Side-chain edits in a nanobody against a PIN domain nuclease

The target, a PIN domain nuclease from Alphaproteobacteria: MAYLLDTNAILFGLIMPDKIKPSIRALIRDPANRVCASVASIYEINFKVALGKLWLPVDFDITAHLVQADTELLSINPFHAAAASRLPLINRDPWDRLIAAQALNERLTLISSDKAIQALGVKTLW

The starting nanobody: DVQLQASGGGSVQAGGSLRLSCVASQNGIFSYIAGWYRQVPGSQRERVALIHGSFIVYAGSVEGRFTISRDNAKNSIYLQMNNLKPEDSAVYYCRAVRGAVYWGQGTQVTVSS

Predicted starting complex, target first:
């Protein structure tokens, strides 16, 4: 099975793993599964830290922690970027839209608790 | 069909060394994410060593004793295992991720005390 983590799922998995349901945590940790994270989420997290909206420990390297968690890092390509603009406008968050577009184009199930992402027509699990 | 073939397992005394090899049937399979996992009966497979782009990661229990390497020209990855301990006994599997997850069939390592 192939999964894409949204930004909140990444944060919960890295700093608050008890916030993730055990069955979902088992899916993420199973090496038979392909588990991905978007570089859009890396940007969003680092940007929120820079704005003071998110606190992480000094010298926290989100990329290194994702690698250590067996998470594949997905680049954003022009097709992802274009597809994000065509999603329903019910969700206007540019990061959610890029992540949902990646999940659709790459045929990934999005790990997300955000009901507004479900309205974008992407398969979700939480 | 992509096939991964693991080899190099065997029986050794504690403190000994083994070198595992895994060869892929197609070019480029190990060029991004490649690694070694191990499994004892009744447990899940656990990661031993990983190459992910420029990152190399080891399980804490093997760090300093095991070394993963990659030779893209030979479509191969290796695991050099030194100072082996009885708790290192397991079936060792190579794994690659390139658009999909690929597994080798495993090679048995048995370390006697």

The site on the target spanned helical residues T63, A64, V67 and Q68, strand residues R34, E72 and L73, and nearby loops carrying P31, A32, N33, D70 and T71. The nanobody's CDR1 met the E72 strand, CDR2 lay against the helix, and CDR3 reached P31 and R34, with framework residues contributing around P31 and D70. Numbering is sequential along each chain, and every edit is to the nanobody. All structures and binding effects here were computed, and none was checked by experiment.

1. Y32N in CDR1, with H52Q and V57H in CDR2, was expected to help. Y32 had hydrogen-bonded to the backbone of target L73, whereas N32 bonded to target E72. H52 had rested against target V67 and E72; Q52 kept V67 and hydrogen-bonded to the backbone of T71 and L73, a good use of an amide that can both donate and accept. H57 touched target Q68, as valine had, and the salt bridge to target D70 passed from nanobody R47 to R95. This comparison could not apportion credit, and all three edits entered the working design.

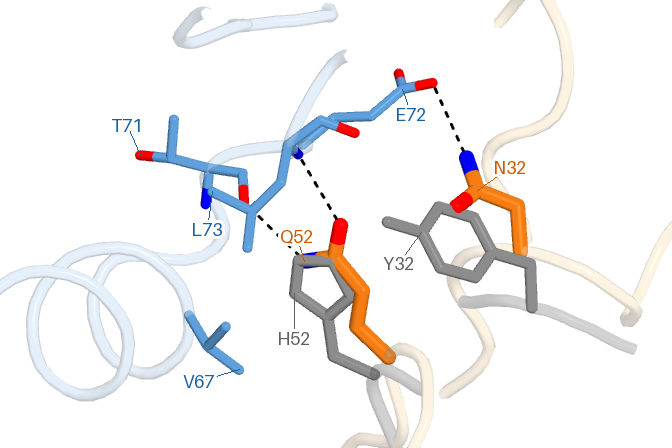
H52Q and Y32N near target V67, T71, E72 and L73, with old side chains gray, new ones orange and target residues blue. Throughout, dashed lines are the polar contacts of just the one model drawn; some don't hold up in repeat predictions, and the text doesn't count them.

2. I33Q in CDR1, H57S in CDR2 and A100D in CDR3 were together expected to hurt badly. I33 had leaned on target E72, H57 on Q68, and A100 had only grazed R34. The variant could not be placed reliably, so its new contacts were unknown. Losing nonpolar surface at 33 was one possible cause. The edits were dropped.

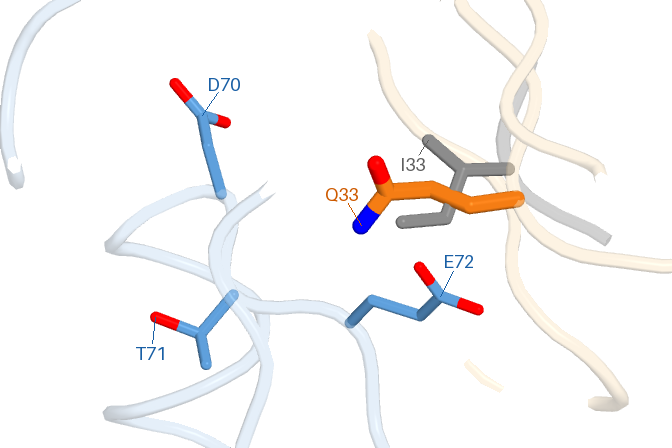
I33Q beside target D70, T71 and E72.

3. F55Y in CDR2 was expected to help. Phenylalanine had covered target T63, A64 and V67, and tyrosine stayed against T63 and V67. It preserved an aromatic face for the helix while adding a hydroxyl that could suit a partly exposed position, but no new hydrogen bond appeared to explain the gain. Y55 joined the working design.

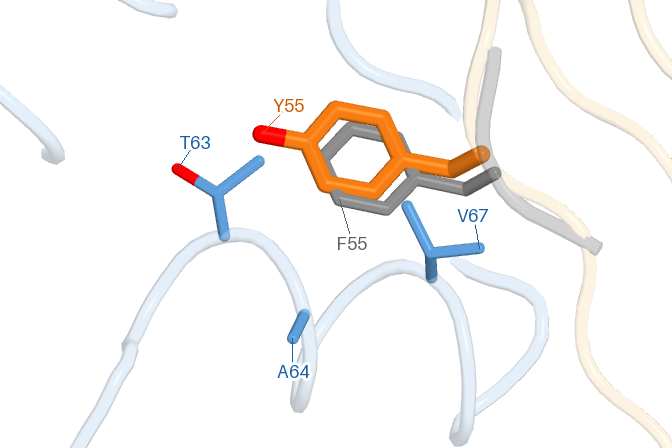
F55Y beside target T63, A64 and V67.

4. L50V, Q52E and Y55V, all in CDR2, were expected to hurt severely. L50 had touched target D70, Q52 had bonded to the T71 and L73 backbone, and Y55 had covered the helix. No dependable complex emerged. The valines removed bulk, and glutamate put a negative charge near target D70 and E72, so any of the three could have contributed. None was kept.

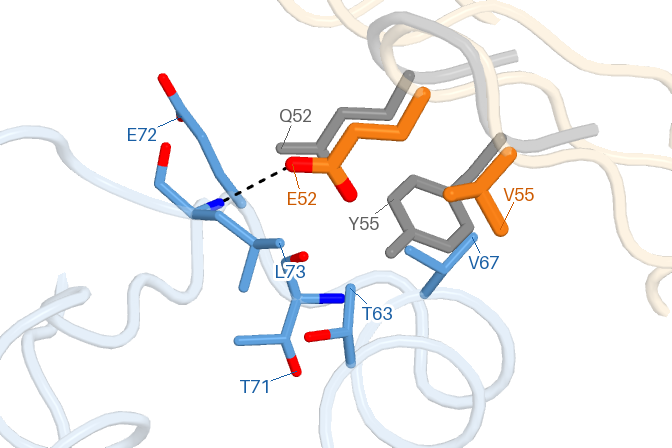
Q52E and Y55V with target T63, V67, T71, E72 and L73.

5. On its own, V97L in CDR3 was expected to do considerable harm. Valine had rested against target R34, and with leucine the binding arrangement became uncertain. Leucine is longer and branches farther from the backbone, which may have fitted this spot poorly. V97 stayed.

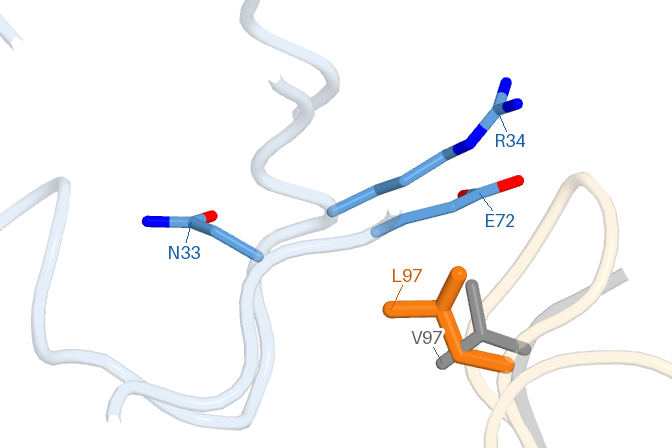
V97L near target N33, R34 and E72.

6. The combination of L50F and Q52D in CDR2 with V97Y in CDR3 was expected to hurt greatly. Large rings replaced the residues touching target D70 and R34, and a short acid replaced the amide bonded to the target backbone. Crowding and charge repulsion were both plausible, but there was no trustworthy model to distinguish them. The set was discarded.

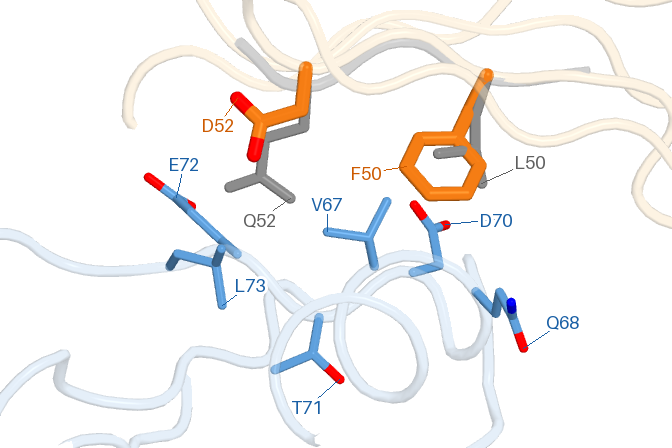
Q52D and L50F, overlaid on the earlier design's pose, near target V67, D70, T71, E72 and L73.

7. N32H in CDR1, plus R95N and A100Q in CDR3, was expected to hurt a great deal. N32 had hydrogen-bonded to target E72, and R95 had bonded to the P31 backbone and paired with D70, while A100 made little contact. Asparagine has neither arginine's reach nor its charge, a possible reason the variant found no convincing placement. The working design stood.

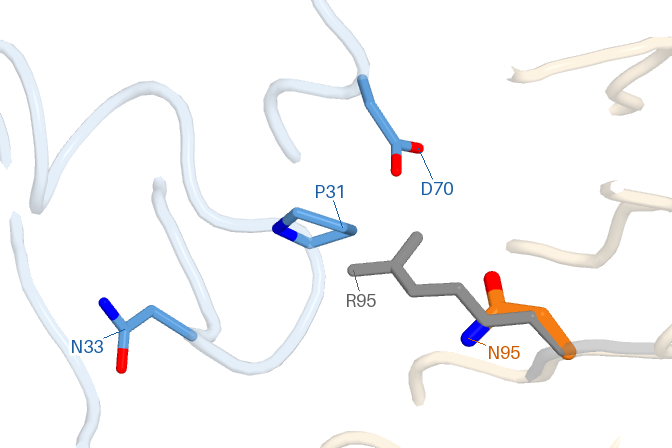
R95N, superimposed on the earlier design's pose, near target P31, N33 and D70.

8. V101F in CDR3 was expected to hurt substantially. Valine had sat against target R34, whose long side chain offers nonpolar surface below its charged tip. The phenyl ring may have been too large for that space, although the modelled complex was too uncertain to show a clash. It was not adopted.

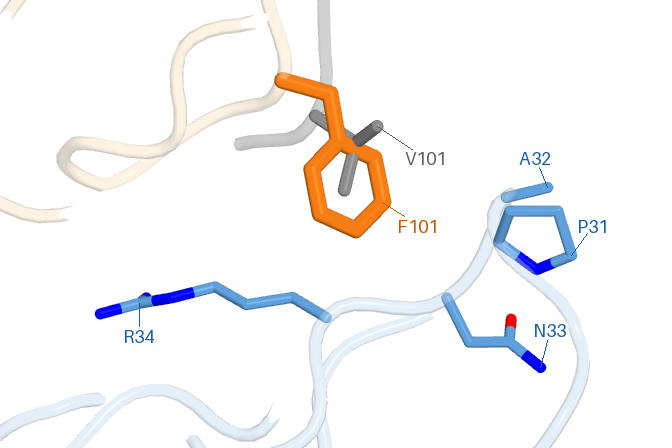
V101F beside target P31, A32, N33 and R34.

9. N32Y and I33Y in CDR1, along with Q52H in CDR2, were expected to hurt heavily. Two of these restored starting residues, removing the amides that bonded to target E72 and to the T71 and L73 backbone. The third put a bulky ring where isoleucine had met E72. No reliable pose resulted, and the edits were set aside with their separate effects unresolved.

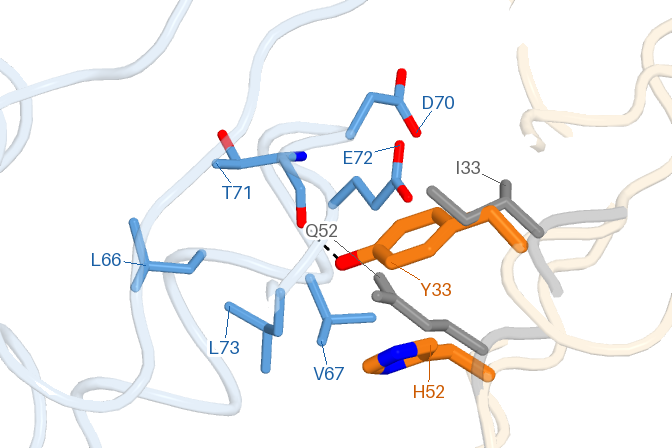
I33Y and Q52H near target V67, D70, T71, E72 and L73.

10. With G99P in CDR3, the change was expected to hurt sharply. Glycine had only brushed target R34, yet the proline variant could not be docked with confidence. Proline restricts backbone angles and lacks an amide hydrogen, so it may have distorted the loop. Glycine was retained.

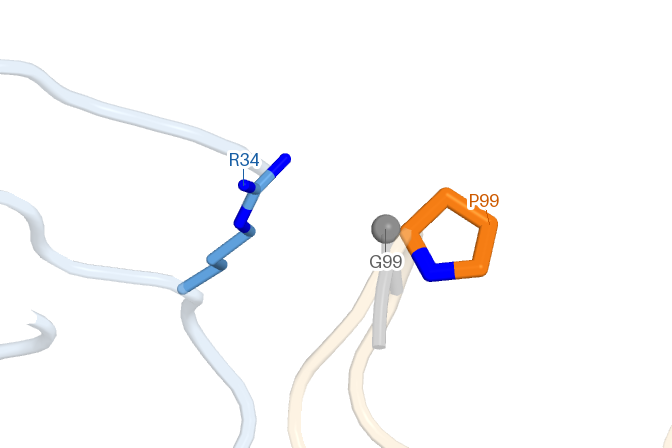
G99P next to target R34.

11. V101I in CDR3 was expected to hurt considerably. Valine had touched target R34; isoleucine reached A32 and N33 as well, while nanobody Q52 lost contact with target E72. The extra methyl group may have nudged the whole nanobody out of position. More contact at one residue did not make a better interface, and V101 remained.

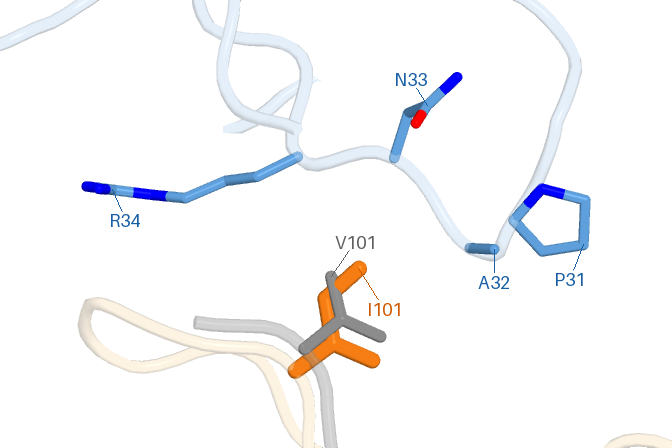
V101I against target P31, A32, N33 and R34.

12. Y55V in CDR2, together with R95E and G99D in CDR3, was expected to be very harmful. The ring over target T63 and V67 was lost, an acid replaced the arginine paired with target D70, and another acid arrived near R34. Repulsion from D70 was a reasonable suspect, but the complex was too poorly defined to tell. Nothing was carried forward.

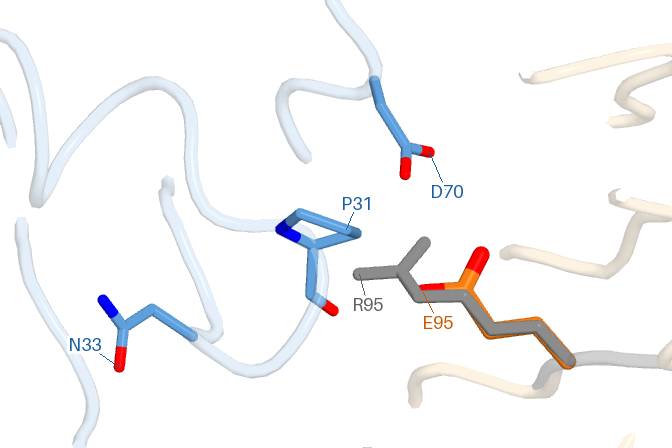
R95E, laid onto the earlier design's pose, near target P31, N33 and D70.

13. R95P in CDR3 was expected to hurt severely. Proline could supply neither arginine's hydrogen bond to the target P31 backbone nor its salt bridge to D70, and no credible binding mode emerged. This single edit supported the value of R95, though proline may also have disturbed the base of the loop. Arginine stayed.

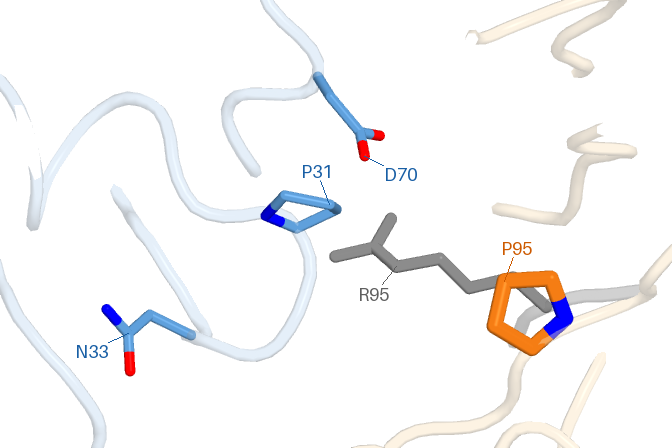
R95P, placed on the earlier design's pose, with target P31, N33 and D70.

14. L50W in CDR2, with R95H and V101D in CDR3, was expected to do great harm. Tryptophan added bulk beside target D70, histidine offered a shorter, mostly neutral substitute for the arginine at P31 and D70, and aspartate replaced the nonpolar contact with R34. The variant's position was unresolved, so no one edit could be blamed. All were dropped.

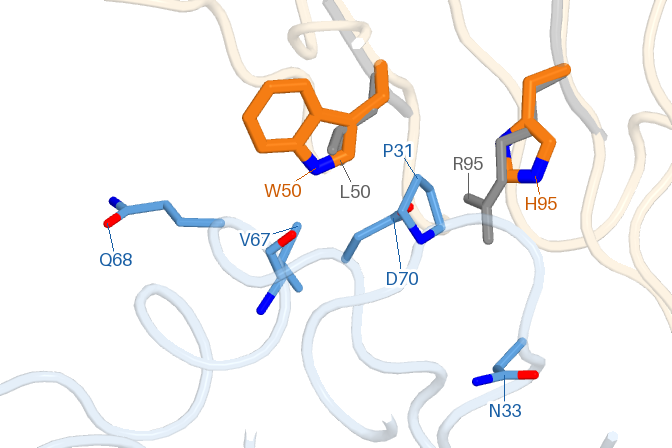
L50W and R95H, overlaid on the earlier design's pose, near target P31, V67, Q68 and D70.

15. V97I in CDR3 was expected to hurt badly. Isoleucine kept valine's contact with target R34, but nanobody L50 no longer touched target D70. Since isoleucine shares valine's branching at the beta carbon, this result and design 5 together suggested that size was the limit. The working design kept V97.

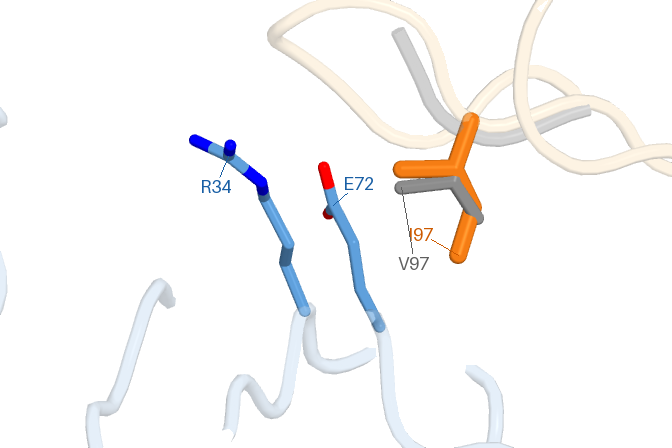
V97I beside target R34 and E72.

16. G99D in CDR3 was expected to hurt. Like glycine, aspartate scarcely met target R34, and it formed no salt bridge despite the opposite charges. The backbone of nanobody R98 gained a hydrogen bond to R34, so the contacts did not explain the decline. As with proline, the loop may have preferred glycine's flexibility. The edit was left out.

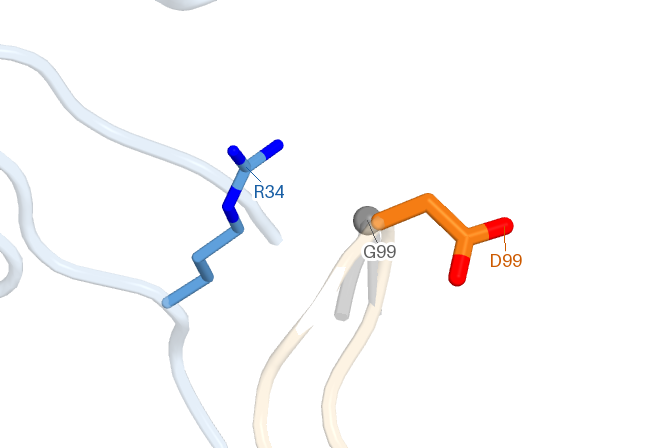
G99D near target R34.

17. H57V in CDR2, a return to the starting residue, was expected to help greatly. Both side chains touched target Q68, but with valine the salt bridge to target D70 moved from nanobody R95 back to R47. The compact side chain may have let this edge settle more favorably. V57 entered the working design, suggesting that design 1 had gained in spite of its histidine.

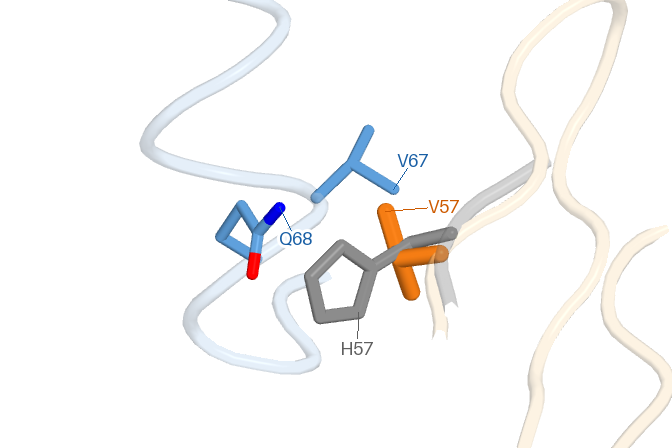
H57V beside target V67 and Q68.

18. Q52H in CDR2, also a return to the starting residue, was expected to hurt substantially. Histidine kept contact with target V67 and L73 and added E72, but lost glutamine's hydrogen bonds to the T71 and L73 backbone. With the edit isolated, those bonds were the likeliest reason for glutamine's advantage. Q52 was retained.

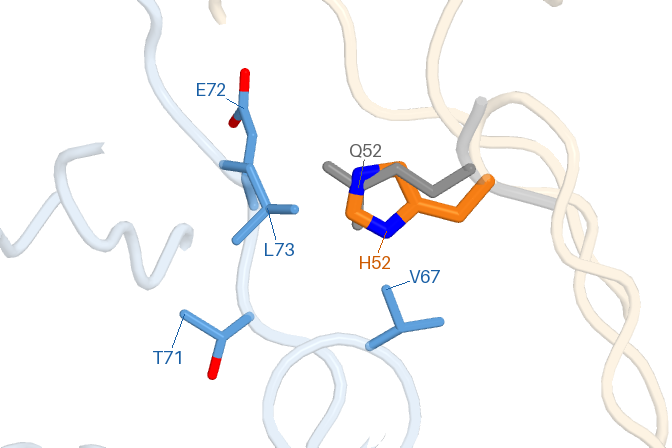
Q52H among target V67, T71, E72 and L73.

19. V57M in CDR2, combined with R95V and V97P in CDR3, was expected to hurt a great deal. A longer side chain replaced the valine at target Q68, the arginine bonded to the P31 backbone was removed, and proline replaced the valine at R34. No dependable structure showed which mattered most, and the edits were not kept.

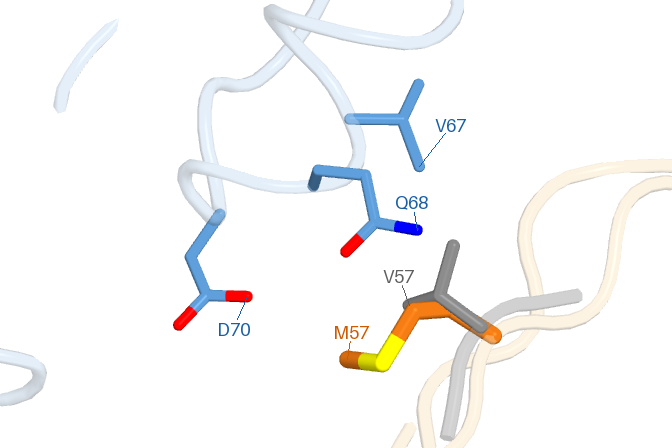
V57M, superimposed on the earlier design's pose, near target V67, Q68 and D70.

The best overall was design 17, which differed from the start by Y32N, H52Q and F55Y. Its interface was modelled with confidence, and it was predicted to bind far better than the starting nanobody.

Its sequence: DVQLQASGGGSVQAGGSLRLSCVASQNGIFSNIAGWYRQVPGSQRERVALIQGSYIVYAGSVEGRFTISRDNAKNSIYLQMNNLKPEDSAVYYCRAVRGAVYWGQGTQVTVSS

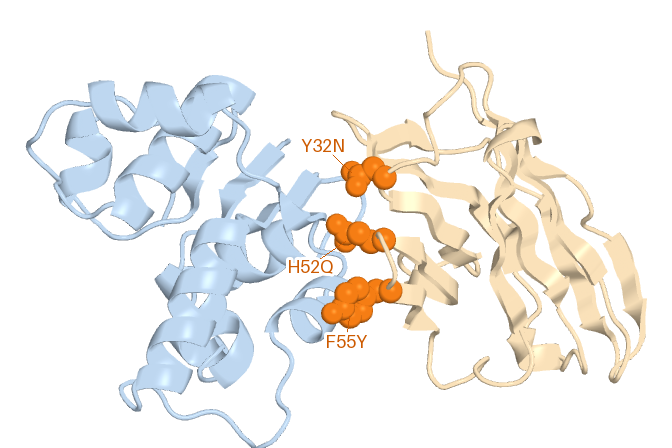
The final complex, with the target pale blue, the nanobody pale orange and the side chains that differ from the start as orange spheres.

Against this target, the predictions favored glutamine at nanobody position 52 to hydrogen-bond with the T71 and L73 backbone, tyrosine at 55 over the helix at T63, A64 and V67, and a compact valine at 57 against Q68. Nanobody N32 and I33 met target E72, although neither was tested alone. Target P31 was held by nanobody Y37, R95 and W103, and target D70 by a hydrogen bond from Y37 and a salt bridge from R47. Around target R34, the preference was for valines at 97 and 101, with glycine at 99 bonding through its backbone.

The predictions argued against enlarging either CDR3 valine by even a methyl group, putting histidine at 52 or 57, proline at 95 or 99, or aspartate at 99. Acids near target D70 and E72 also looked unpromising, but those appeared only alongside other edits.